Antibody Fv variants against a terminase

The target was a terminase from a viral metagenome: MATDSYTYGLSREEGQRLLVYRRALSAARTLLPHSPATHEVTAALSLALLDLLNLRDERRRDESRHQEEEHVEAMREEASRG

The starting Fv, with heavy (HC) and light (LC) chains each numbered sequentially, was: VH: QVQLKESGPGLVAPSQSLSITCTVSGFSLTRRSVNWVRQPPGKGLEWLGMIFPNGSTKYNSALKSRLSISKDNSKSQVFLKMNSLHTDDTARYYCARFSSMGLGYWGQGTTLTVSS VL: DIQMTQSPASLSASVGETVTITCRASGNIGGFLAWYQQKQGKSPQLLVYYADVLNDGVPSRFSGSGSGTQYSLKINSLQPEDFGSYYCQHSLGLRLTFGGGTKLEIK

This is the structural model for those sequences.
């Protein structure tokens, strides 16, 4: 697992996507040097990276809610055995 | 869960204007761009334009003089307007959201027929 | 603007065959190319982005390849659900130009 993935709390799949975005940014800068279009492509890739981080945050919230739901269900099952 | 849904007038006379609304849910228009794409019957896909989180827009250069994209962030709505319609504008109109480096989320589309 | 030339325009194939669809850009697009599948009456679905990265949930029999101006989508061991239309799309420069499409029909 990449160091950047652990630093940003990314899953393995999210970390792999970050690497693809970083390569794409480098390629875009090479293809569109010294151009106003370079700034637009860079901005679009930055928004895509922000999108990835927001998906990570949504995933982490969903995981916390699911763990809470499993805990509540386990308590209900324990009570019904009584 | 990301969803996009288009709604429009269905049938419009030539020379009039089109207004189609894309209603989104599961994401904020302050954080995500939205794209418009159309498809004439039996033909391919044509990108029309996009609106960025900050409200700036980009348009297909062939259609730029007739297109306007705007949004209302608080209502989660994106609007496509097209002026001076003619029969070649008959198509299914989609709104779509960028995911990664491709359009990963699409609405079901709404059909516009331009006919007298 | 970059023009996208997609070929073939139509293709007939049998279940179990392997097919290749190609897309040529009028200039170097650096791998900023996506592939979409569209079944009749349905919205397009993203298959591949950045030339060769499969979108989530796409079967591994699909693969993308290419660089510079030349790109391909390969479908190994065609299944009945693979028939439909396929589109490439250039995404560099924030202009999302589509290829003309390929209709893949059952032989």
């Amino acid at each position: 697992m990449a160091t950047d993935s652990y630093t940003y709390g990314l899953s393995r799949e999210e970390g792999q996507r970050l690497l693809v975005y970083r390569r794409a940014l480098s390629a875009a800068r090479t293809l569109l040097p010294h151009s106003p279009a370079t700034h637009e492509v860079t901005a679009a890739l930055s928004l895509a990276l922000l999108d990835l981080l927001n998906l990570r945050d949504e995933r982490r919230r969903d995981e916390s809610r699911h763990q809470e739901e499993e805990h509540v269900e386990a308590m209900r099952e324990e009570a019904s055995r009584g | 869960q990301v969803q996009l849904k288009e709604s429009g007038p269905g049938l419009v006379a030539p020379s009039q204007s089109l207004s189609i609304t894309c209603t989104v849910s599961g994401f904020s228009l302050t954080r995500r761009s939205v794209n418009w794409v159309r498809q004439p019957p039996g033909k391919g896909l044509e990108w029309l334009g996009m609106i960025f989180p900050n409200g700036s827009t980009k348009y297909n250069s062939a259609l730029k003089s007739r297109l306007s994209i705007s949004k209302d962030n608080s209502k989660s709505q994106v609007f496509l307007k097209m002026n001076s319609l003619h029969t070649d504008d008959t198509a299914r109109y989609y709104c779509a959201r960028f995911s990664s480096m491709g359009l990963g989320y699409w609405g079901q589309g709404t059909t516009l027929t331009v006919s007298s | 603007d970059i023009q996208m030339t997609q070929s073939p325009a139509s293709l007939s194939a049998s279940v179990g065959e392997t097919v290749t669809i190609t897309c040529r850009a009028s200039g170097n697009i650096g791998g900023f190319l996506a592939w979409y599948q569209q079944k009749q009456g349905k919205s397009p679905q993203l298959l591949v982005y950045y030339a060769d990265v499969l979108n989530d949930g796409v079967p591994s029999r699909f693969s993308g390849s290419g660089s510079g101006t030349q790109y391909s989508l390969k479908i190994n061991s065609l299944q009945p659900e693979d028939f439909g239309s396929y589109y490439c799309q250039h995404s560099l420069g924030l202009r999302l130009t589509f290829g003309g499409g390929t209709k893949l029909e059952i032989k």

All structures and binding effects described here were computed rather than measured.

1. The first mutant changed HC phenylalanine 52 to tyrosine, HC serine 100 to glutamate, LC glycine 30 to asparagine and LC glycine 93 to proline, and predicted binding suffered. Neither it nor the starting Fv could be placed reliably on the target, so contacts offered no explanation. The starting Fv remained the baseline, the best design so far.

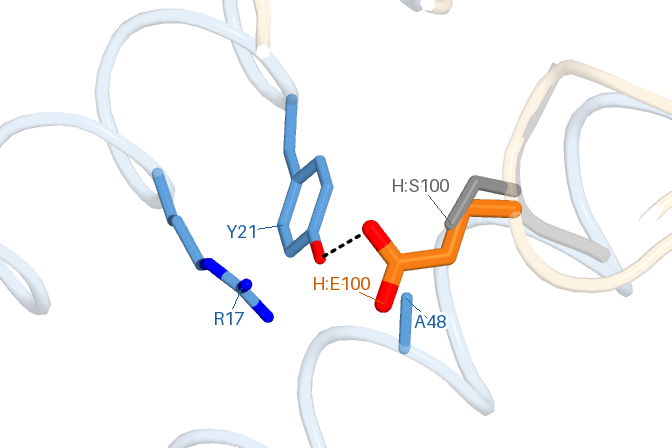
HC serine 100 to glutamate near target Arg17, Tyr21 and Ala48, with the old binder overlaid on the new pose (old side chain gray, new orange, target residues blue). These views use one predicted model apiece and draw its polar contacts as dashes; the text counts only contacts that most of the models share.

2. Relative to the baseline, changing HC arginine 32 to tyrosine, HC serine 100 to threonine, LC glycine 30 to tyrosine and LC asparagine 55 to glutamate was predicted to favor complex formation. A defined pose emerged. HC Tyr32 lay against target Asn54 and Glu58, hydrogen-bonding to the latter, while HC Thr100 formed hydrogen bonds with target Arg17 and, through its backbone, Asp51. LC Tyr30 covered target Ala37 and Val41, and LC Glu55 formed a salt bridge with target Arg17. No replacement could be credited alone, and all four were carried forward.

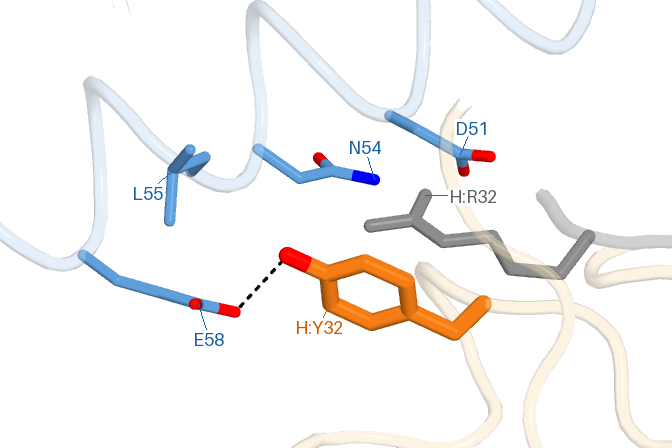
HC arginine 32 to tyrosine, with target Asp51, Asn54, Leu55 and Glu58.

3. In models of the complex, the HC phenylalanine 98 to tyrosine mutant bound more favorably than the baseline. Both rings rested on target Leu47, so the contacts did not explain the gain, although the added hydroxyl may have suited the polar surroundings of target Asp51. This mutant became the baseline.

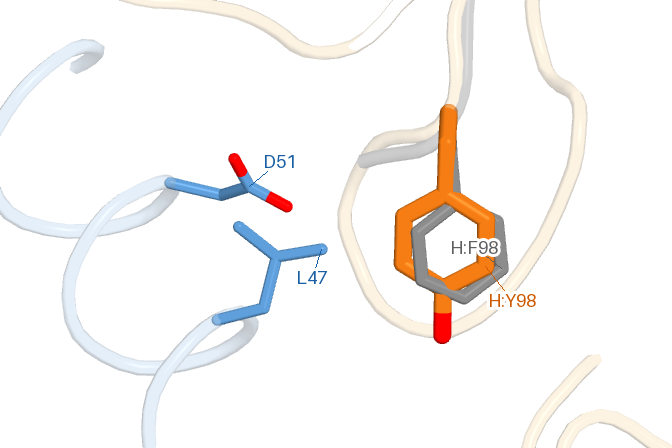
HC phenylalanine 98 to tyrosine, with target Leu47 and Asp51.

4. When the binder took on HC tyrosine 32 to histidine, HC serine 33 to glutamine, HC threonine 100 to arginine and LC glycine 93 to alanine, computed binding hardly changed. HC His32 preserved the tyrosine's contacts, and HC Gln33 added packing against target Leu47. However, HC Arg100 brought a like charge to target Arg17 in place of a hydrogen bond, and LC Ala93 exchanged a backbone hydrogen bond with target Glu40 for packing. Gains and losses may have cancelled, and the baseline was kept.

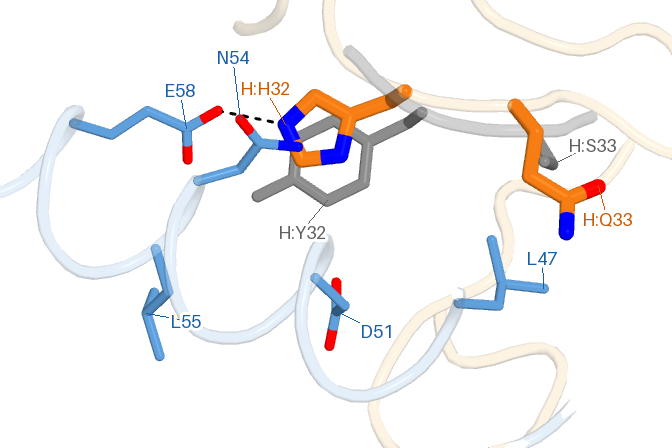
HC tyrosine 32 to histidine and serine 33 to glutamine, with target Leu47, Asn54 and Glu58.

5. Changing LC phenylalanine 32 to tryptophan, leucine 92 to proline and glycine 93 to aspartate made the modelled Fv bind far worse, without a reliable pose. In the baseline, LC Phe32 covered target Val41, Ala44 and Leu45, while LC Leu92 and Gly93 engaged target Glu40. A bulkier ring, a constrained backbone or repulsion between acids could each have contributed.

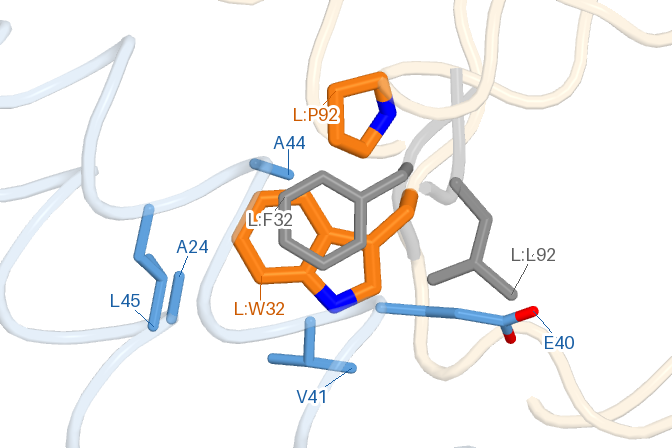
LC phenylalanine 32 to tryptophan and leucine 92 to proline, overlaid on the baseline pose near target Glu40, Val41 and Leu45.

6. Predicted binding after changing HC tyrosine 32 to arginine, HC tyrosine 98 to lysine, HC serine 99 to glutamine and LC tyrosine 30 to glycine was much weaker. The three tyrosines had covered target residues including Glu58, Leu47 and Val41, respectively. In the mutant the Fv shifted, none of the new HC residues held a lasting contact, and LC Gly30 only grazed the target. HC Arg31 also lost its hold on target Asn54 and Asp57, suggesting that the rings had together helped position the binder.

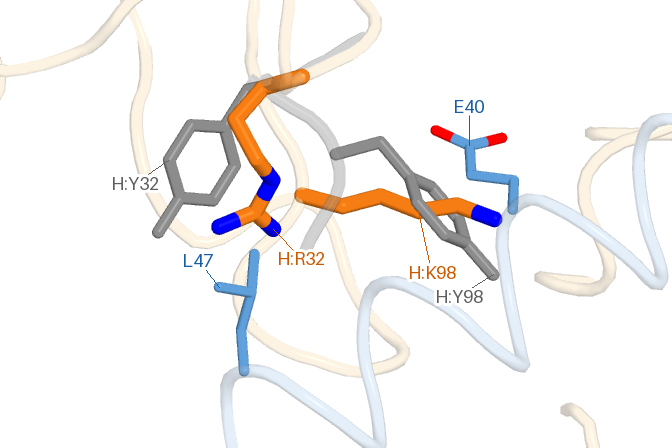
HC tyrosine 32 to arginine and tyrosine 98 to lysine near target Glu40 and Leu47, with the old binder overlaid on the new pose.

7. With LC tyrosine 50 to histidine, aspartate 52 to glutamate, serine 91 to threonine and leucine 94 to aspartate, predicted binding suffered greatly. No dependable pose remained. LC Tyr50 had rested on target Val20, Arg23 and Ala24, LC Asp52 had paired with that arginine, and LC Leu94 had covered target Ala43, Ala44 and Leu47. Greater polarity at the two largely nonpolar patches was a plausible cause.

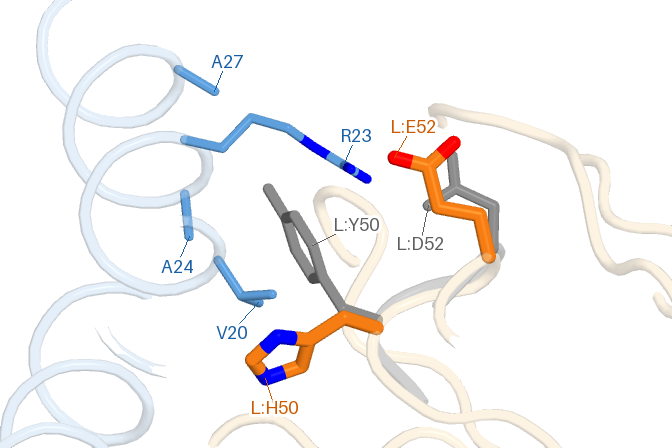
LC tyrosine 50 to histidine and aspartate 52 to glutamate, overlaid on the baseline pose near target Val20, Arg23 and Ala24.

8. Relative to the baseline, changing LC phenylalanine 32 to methionine, tyrosine 50 to tryptophan, aspartate 52 to lysine and leucine 94 to asparagine was predicted to disfavor complex formation strongly. The Fv's placement became uncertain. Three packing residues had changed shape at once, and the salt-bridge partner of target Arg23 had reversed its charge, so the cause could not be isolated.

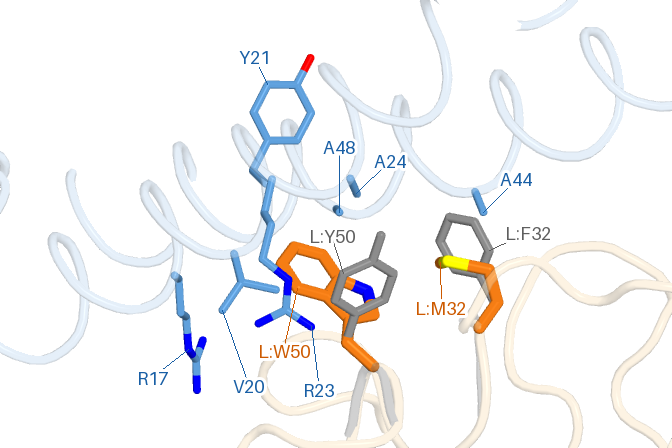
LC tyrosine 50 to tryptophan and phenylalanine 32 to methionine, overlaid on the baseline pose near target Val20, Arg23 and Ala44.

9. In models of the complex, the mutant combining HC serine 33 to threonine, HC threonine 100 to serine, LC tyrosine 30 to phenylalanine and LC tyrosine 50 to histidine bound far less favorably than the baseline. HC Thr33 and LC Phe30 reproduced the earlier contacts. HC Ser100 kept its hydrogen bonds but stopped packing against target Arg17, and LC His50 no longer reached target Arg23. Packing against these arginines may have mattered, though such modest changes hardly explained so large a loss.

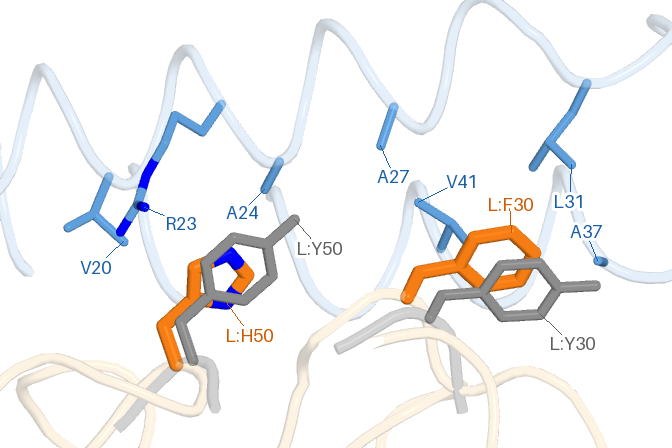
LC tyrosine 30 to phenylalanine and tyrosine 50 to histidine, with target Val20, Arg23, Leu31 and Val41.

10. When the binder took on LC tyrosine 50 to lysine alone, the result was a large predicted loss of binding. The tyrosine had spanned target Val20, Arg23 and Ala24, whereas the mutant found no trustworthy pose. A flexible cation was probably a poor substitute for a flat ring on a nonpolar surface bordered by arginine.

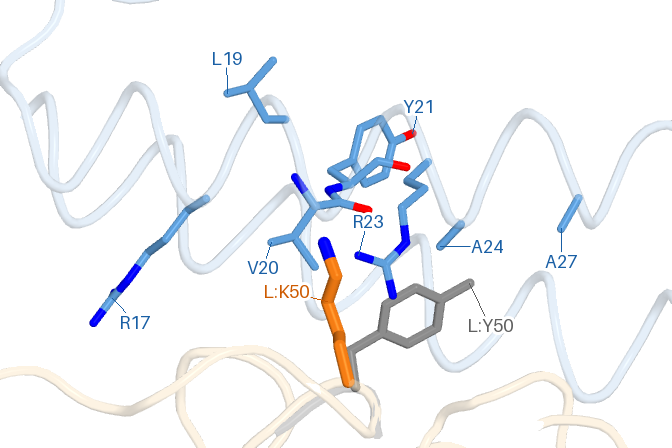
LC tyrosine 50 to lysine, overlaid on the baseline pose near target Val20, Arg23 and Ala24.

11. Changing LC leucine 94 to isoleucine made the modelled Fv bind worse. Leucine had reached target Ala43, Ala44 and Leu47, while isoleucine merely brushed Ala43. Since the isomers are similarly hydrophobic, branching nearer the backbone probably cost packing that this baseline relied on.

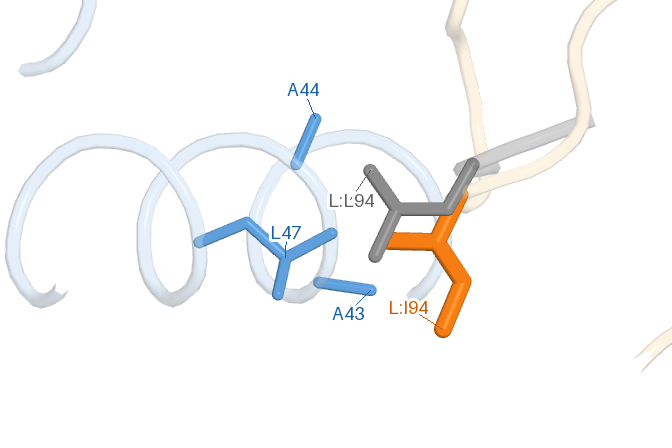
LC leucine 94 to isoleucine, with target Ala43, Ala44 and Leu47.

12. Computed binding after changing HC arginine 31 to methionine, LC phenylalanine 32 to alanine, LC tyrosine 49 to serine and LC aspartate 56 to serine was much weaker, and the pose was unresolved. HC Arg31 had supplied hydrogen bonds to target Asn54 and a salt bridge to Asp57, and the two LC rings had covered nonpolar surface. Their removal apparently outweighed any relief of repulsion between LC Asp56 and target Glu13.

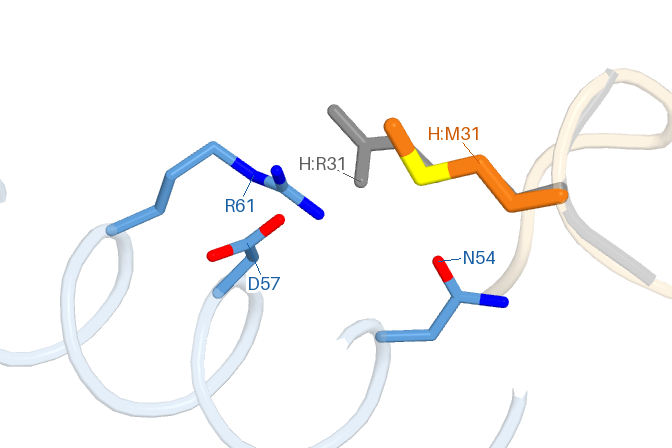
HC arginine 31 to methionine, overlaid on the baseline pose near target Asn54, Asp57 and Arg61.

13. With HC tyrosine 32 to tryptophan, LC tyrosine 30 to lysine, LC tyrosine 50 to leucine and LC leucine 54 to isoleucine, predicted binding suffered severely. No credible pose was found. LC Leu54 had only skimmed target Gln16, whereas each tyrosine had covered several target residues, making their replacement the likelier cause.

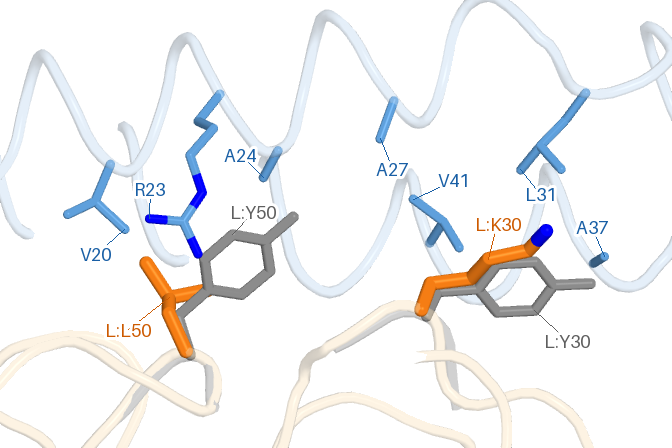
LC tyrosine 30 to lysine and tyrosine 50 to leucine, overlaid on the baseline pose near target Val20, Arg23, Leu31 and Val41.

14. Relative to the baseline, changing HC methionine 101 to phenylalanine, LC valine 53 to alanine and LC leucine 96 to tryptophan was predicted to favor complex formation. HC Met101 had contacted target Val20 and Ala48, and the ring added Tyr21, Ala24 and Leu45, bridging two helical stretches. LC Trp96 reached target Leu47, where leucine had made no lasting contact, and LC Ala53 stayed against target Val20. Elsewhere, HC Pro53 met target Leu50 and HC Tyr98 hydrogen-bonded to the backbone of target Ala48, while LC Leu94 withdrew from target Ala44 and Leu47. Broader nonpolar burial probably explained the joint gain, and all three replacements entered the baseline.

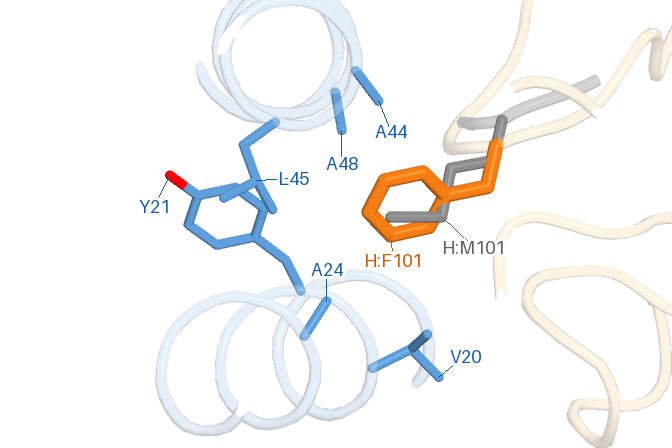
HC methionine 101 to phenylalanine, with target Val20, Tyr21, Ala24, Leu45 and Ala48.

15. In models of the complex, the LC serine 91 to asparagine mutant bound about as favorably as the baseline. Both residues only grazed target Ala44, and the loss of a hydrogen bond between HC Ser99 and target Arg17 had no evident cost. The replacement was not retained.

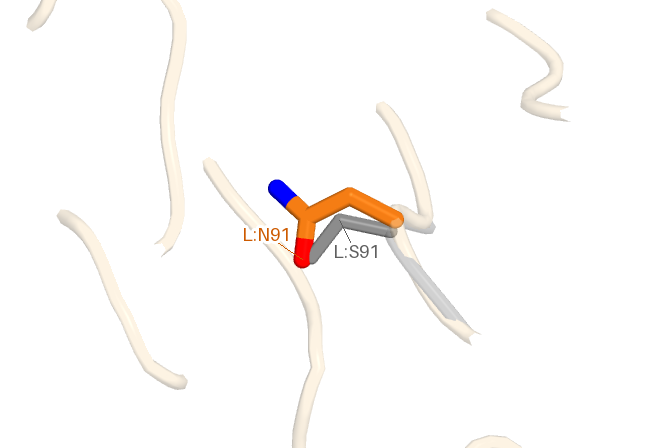
LC serine 91 to asparagine, with no target residue near enough to be drawn.

16. When the binder took on LC tyrosine 49 to phenylalanine, serine 91 to tyrosine and leucine 92 to threonine, the result was a predicted loss of binding. LC Phe49 packed more widely but lacked the hydrogen bond to target Gln16, LC Tyr91 gained nothing from its bulk, and LC Thr92 gave up packing against target Glu40 and Val41. HC Tyr98, HC Phe101 and LC Trp96 each lost an interaction too, which new packing by HC Thr100 and LC Leu94 apparently failed to offset.

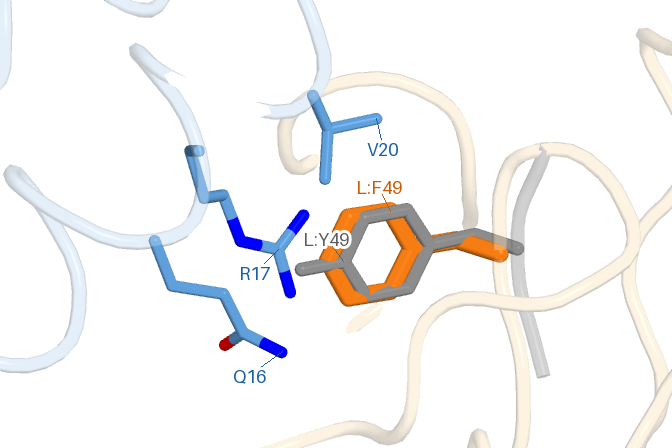
LC tyrosine 49 to phenylalanine, with target Gln16, Arg17 and Val20.

17. Predicted binding after changing LC leucine 94 to lysine was about the same. Lysine made no stable contact, and hydrogen bonds from HC Tyr98 and LC Gly93 to the target backbone disappeared. Leucine had by then covered only target Ala43, so the position may have mattered less once LC Trp96 covered target Leu47. The baseline was kept.

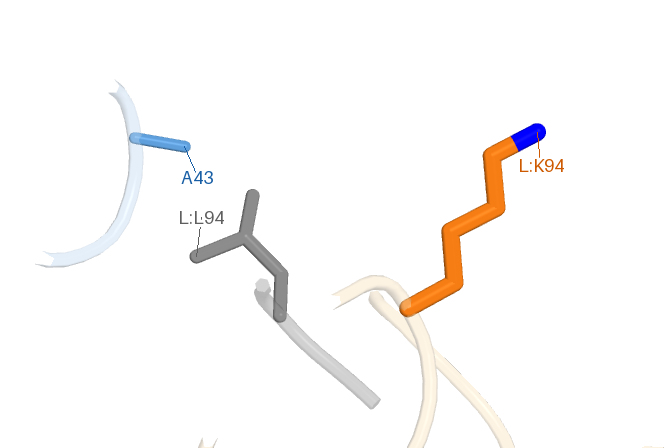
LC leucine 94 to lysine, with target Ala43.

The best design was mutant 14, which also carried the replacements of mutants 2 and 3. It was predicted to bind far better than the starting Fv, with moderate confidence in its interface.

Its sequence was: VH: QVQLKESGPGLVAPSQSLSITCTVSGFSLTRYSVNWVRQPPGKGLEWLGMIFPNGSTKYNSALKSRLSISKDNSKSQVFLKMNSLHTDDTARYYCARYSTFGLGYWGQGTTLTVSS VL: DIQMTQSPASLSASVGETVTITCRASGNIYGFLAWYQQKQGKSPQLLVYYADALEDGVPSRFSGSGSGTQYSLKINSLQPEDFGSYYCQHSLGLRWTFGGGTKLEIK

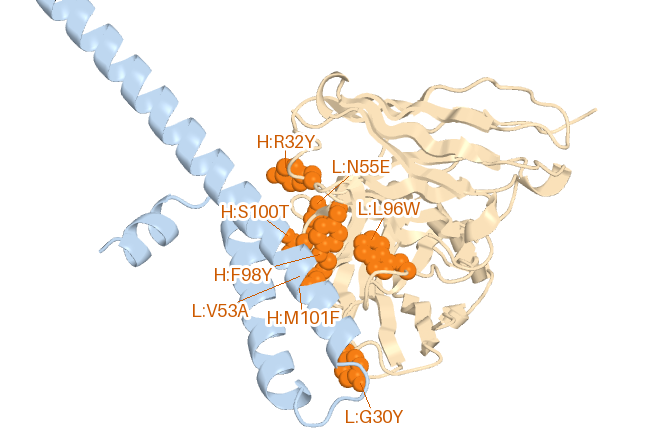
The whole final complex, with the target pale blue, the binder pale orange and side chains that differ from the start as orange spheres.

Overall, the predictions favored aromatic side chains across the target's nonpolar helical surface. HC Phe101 lay between target Val20 and Leu45, HC Tyr98 and LC Trp96 on target Leu47, LC Tyr30 and Phe32 around target Val41, and LC Tyr50 across target Val20, Arg23 and Ala24. Of these, only HC Tyr98 and LC Tyr50 were supported by single replacements. Around them, the favored design supplied polar partners: HC Arg31 for target Asp57, a hydrogen-bonding ring at HC 32 for target Glu58, HC Thr100 for target Asp51, LC Tyr49 for target Gln16 and LC Asp52 for target Arg23.

The predictions argued against lysine at LC 50 and, less directly, against histidine, leucine or tryptophan there. They also disfavored combinations that traded interface rings for small or charged residues or removed LC Leu92. In the final setting, LC 91 and LC 94 contributed little contact and tolerated asparagine and lysine, respectively, without predicted benefit.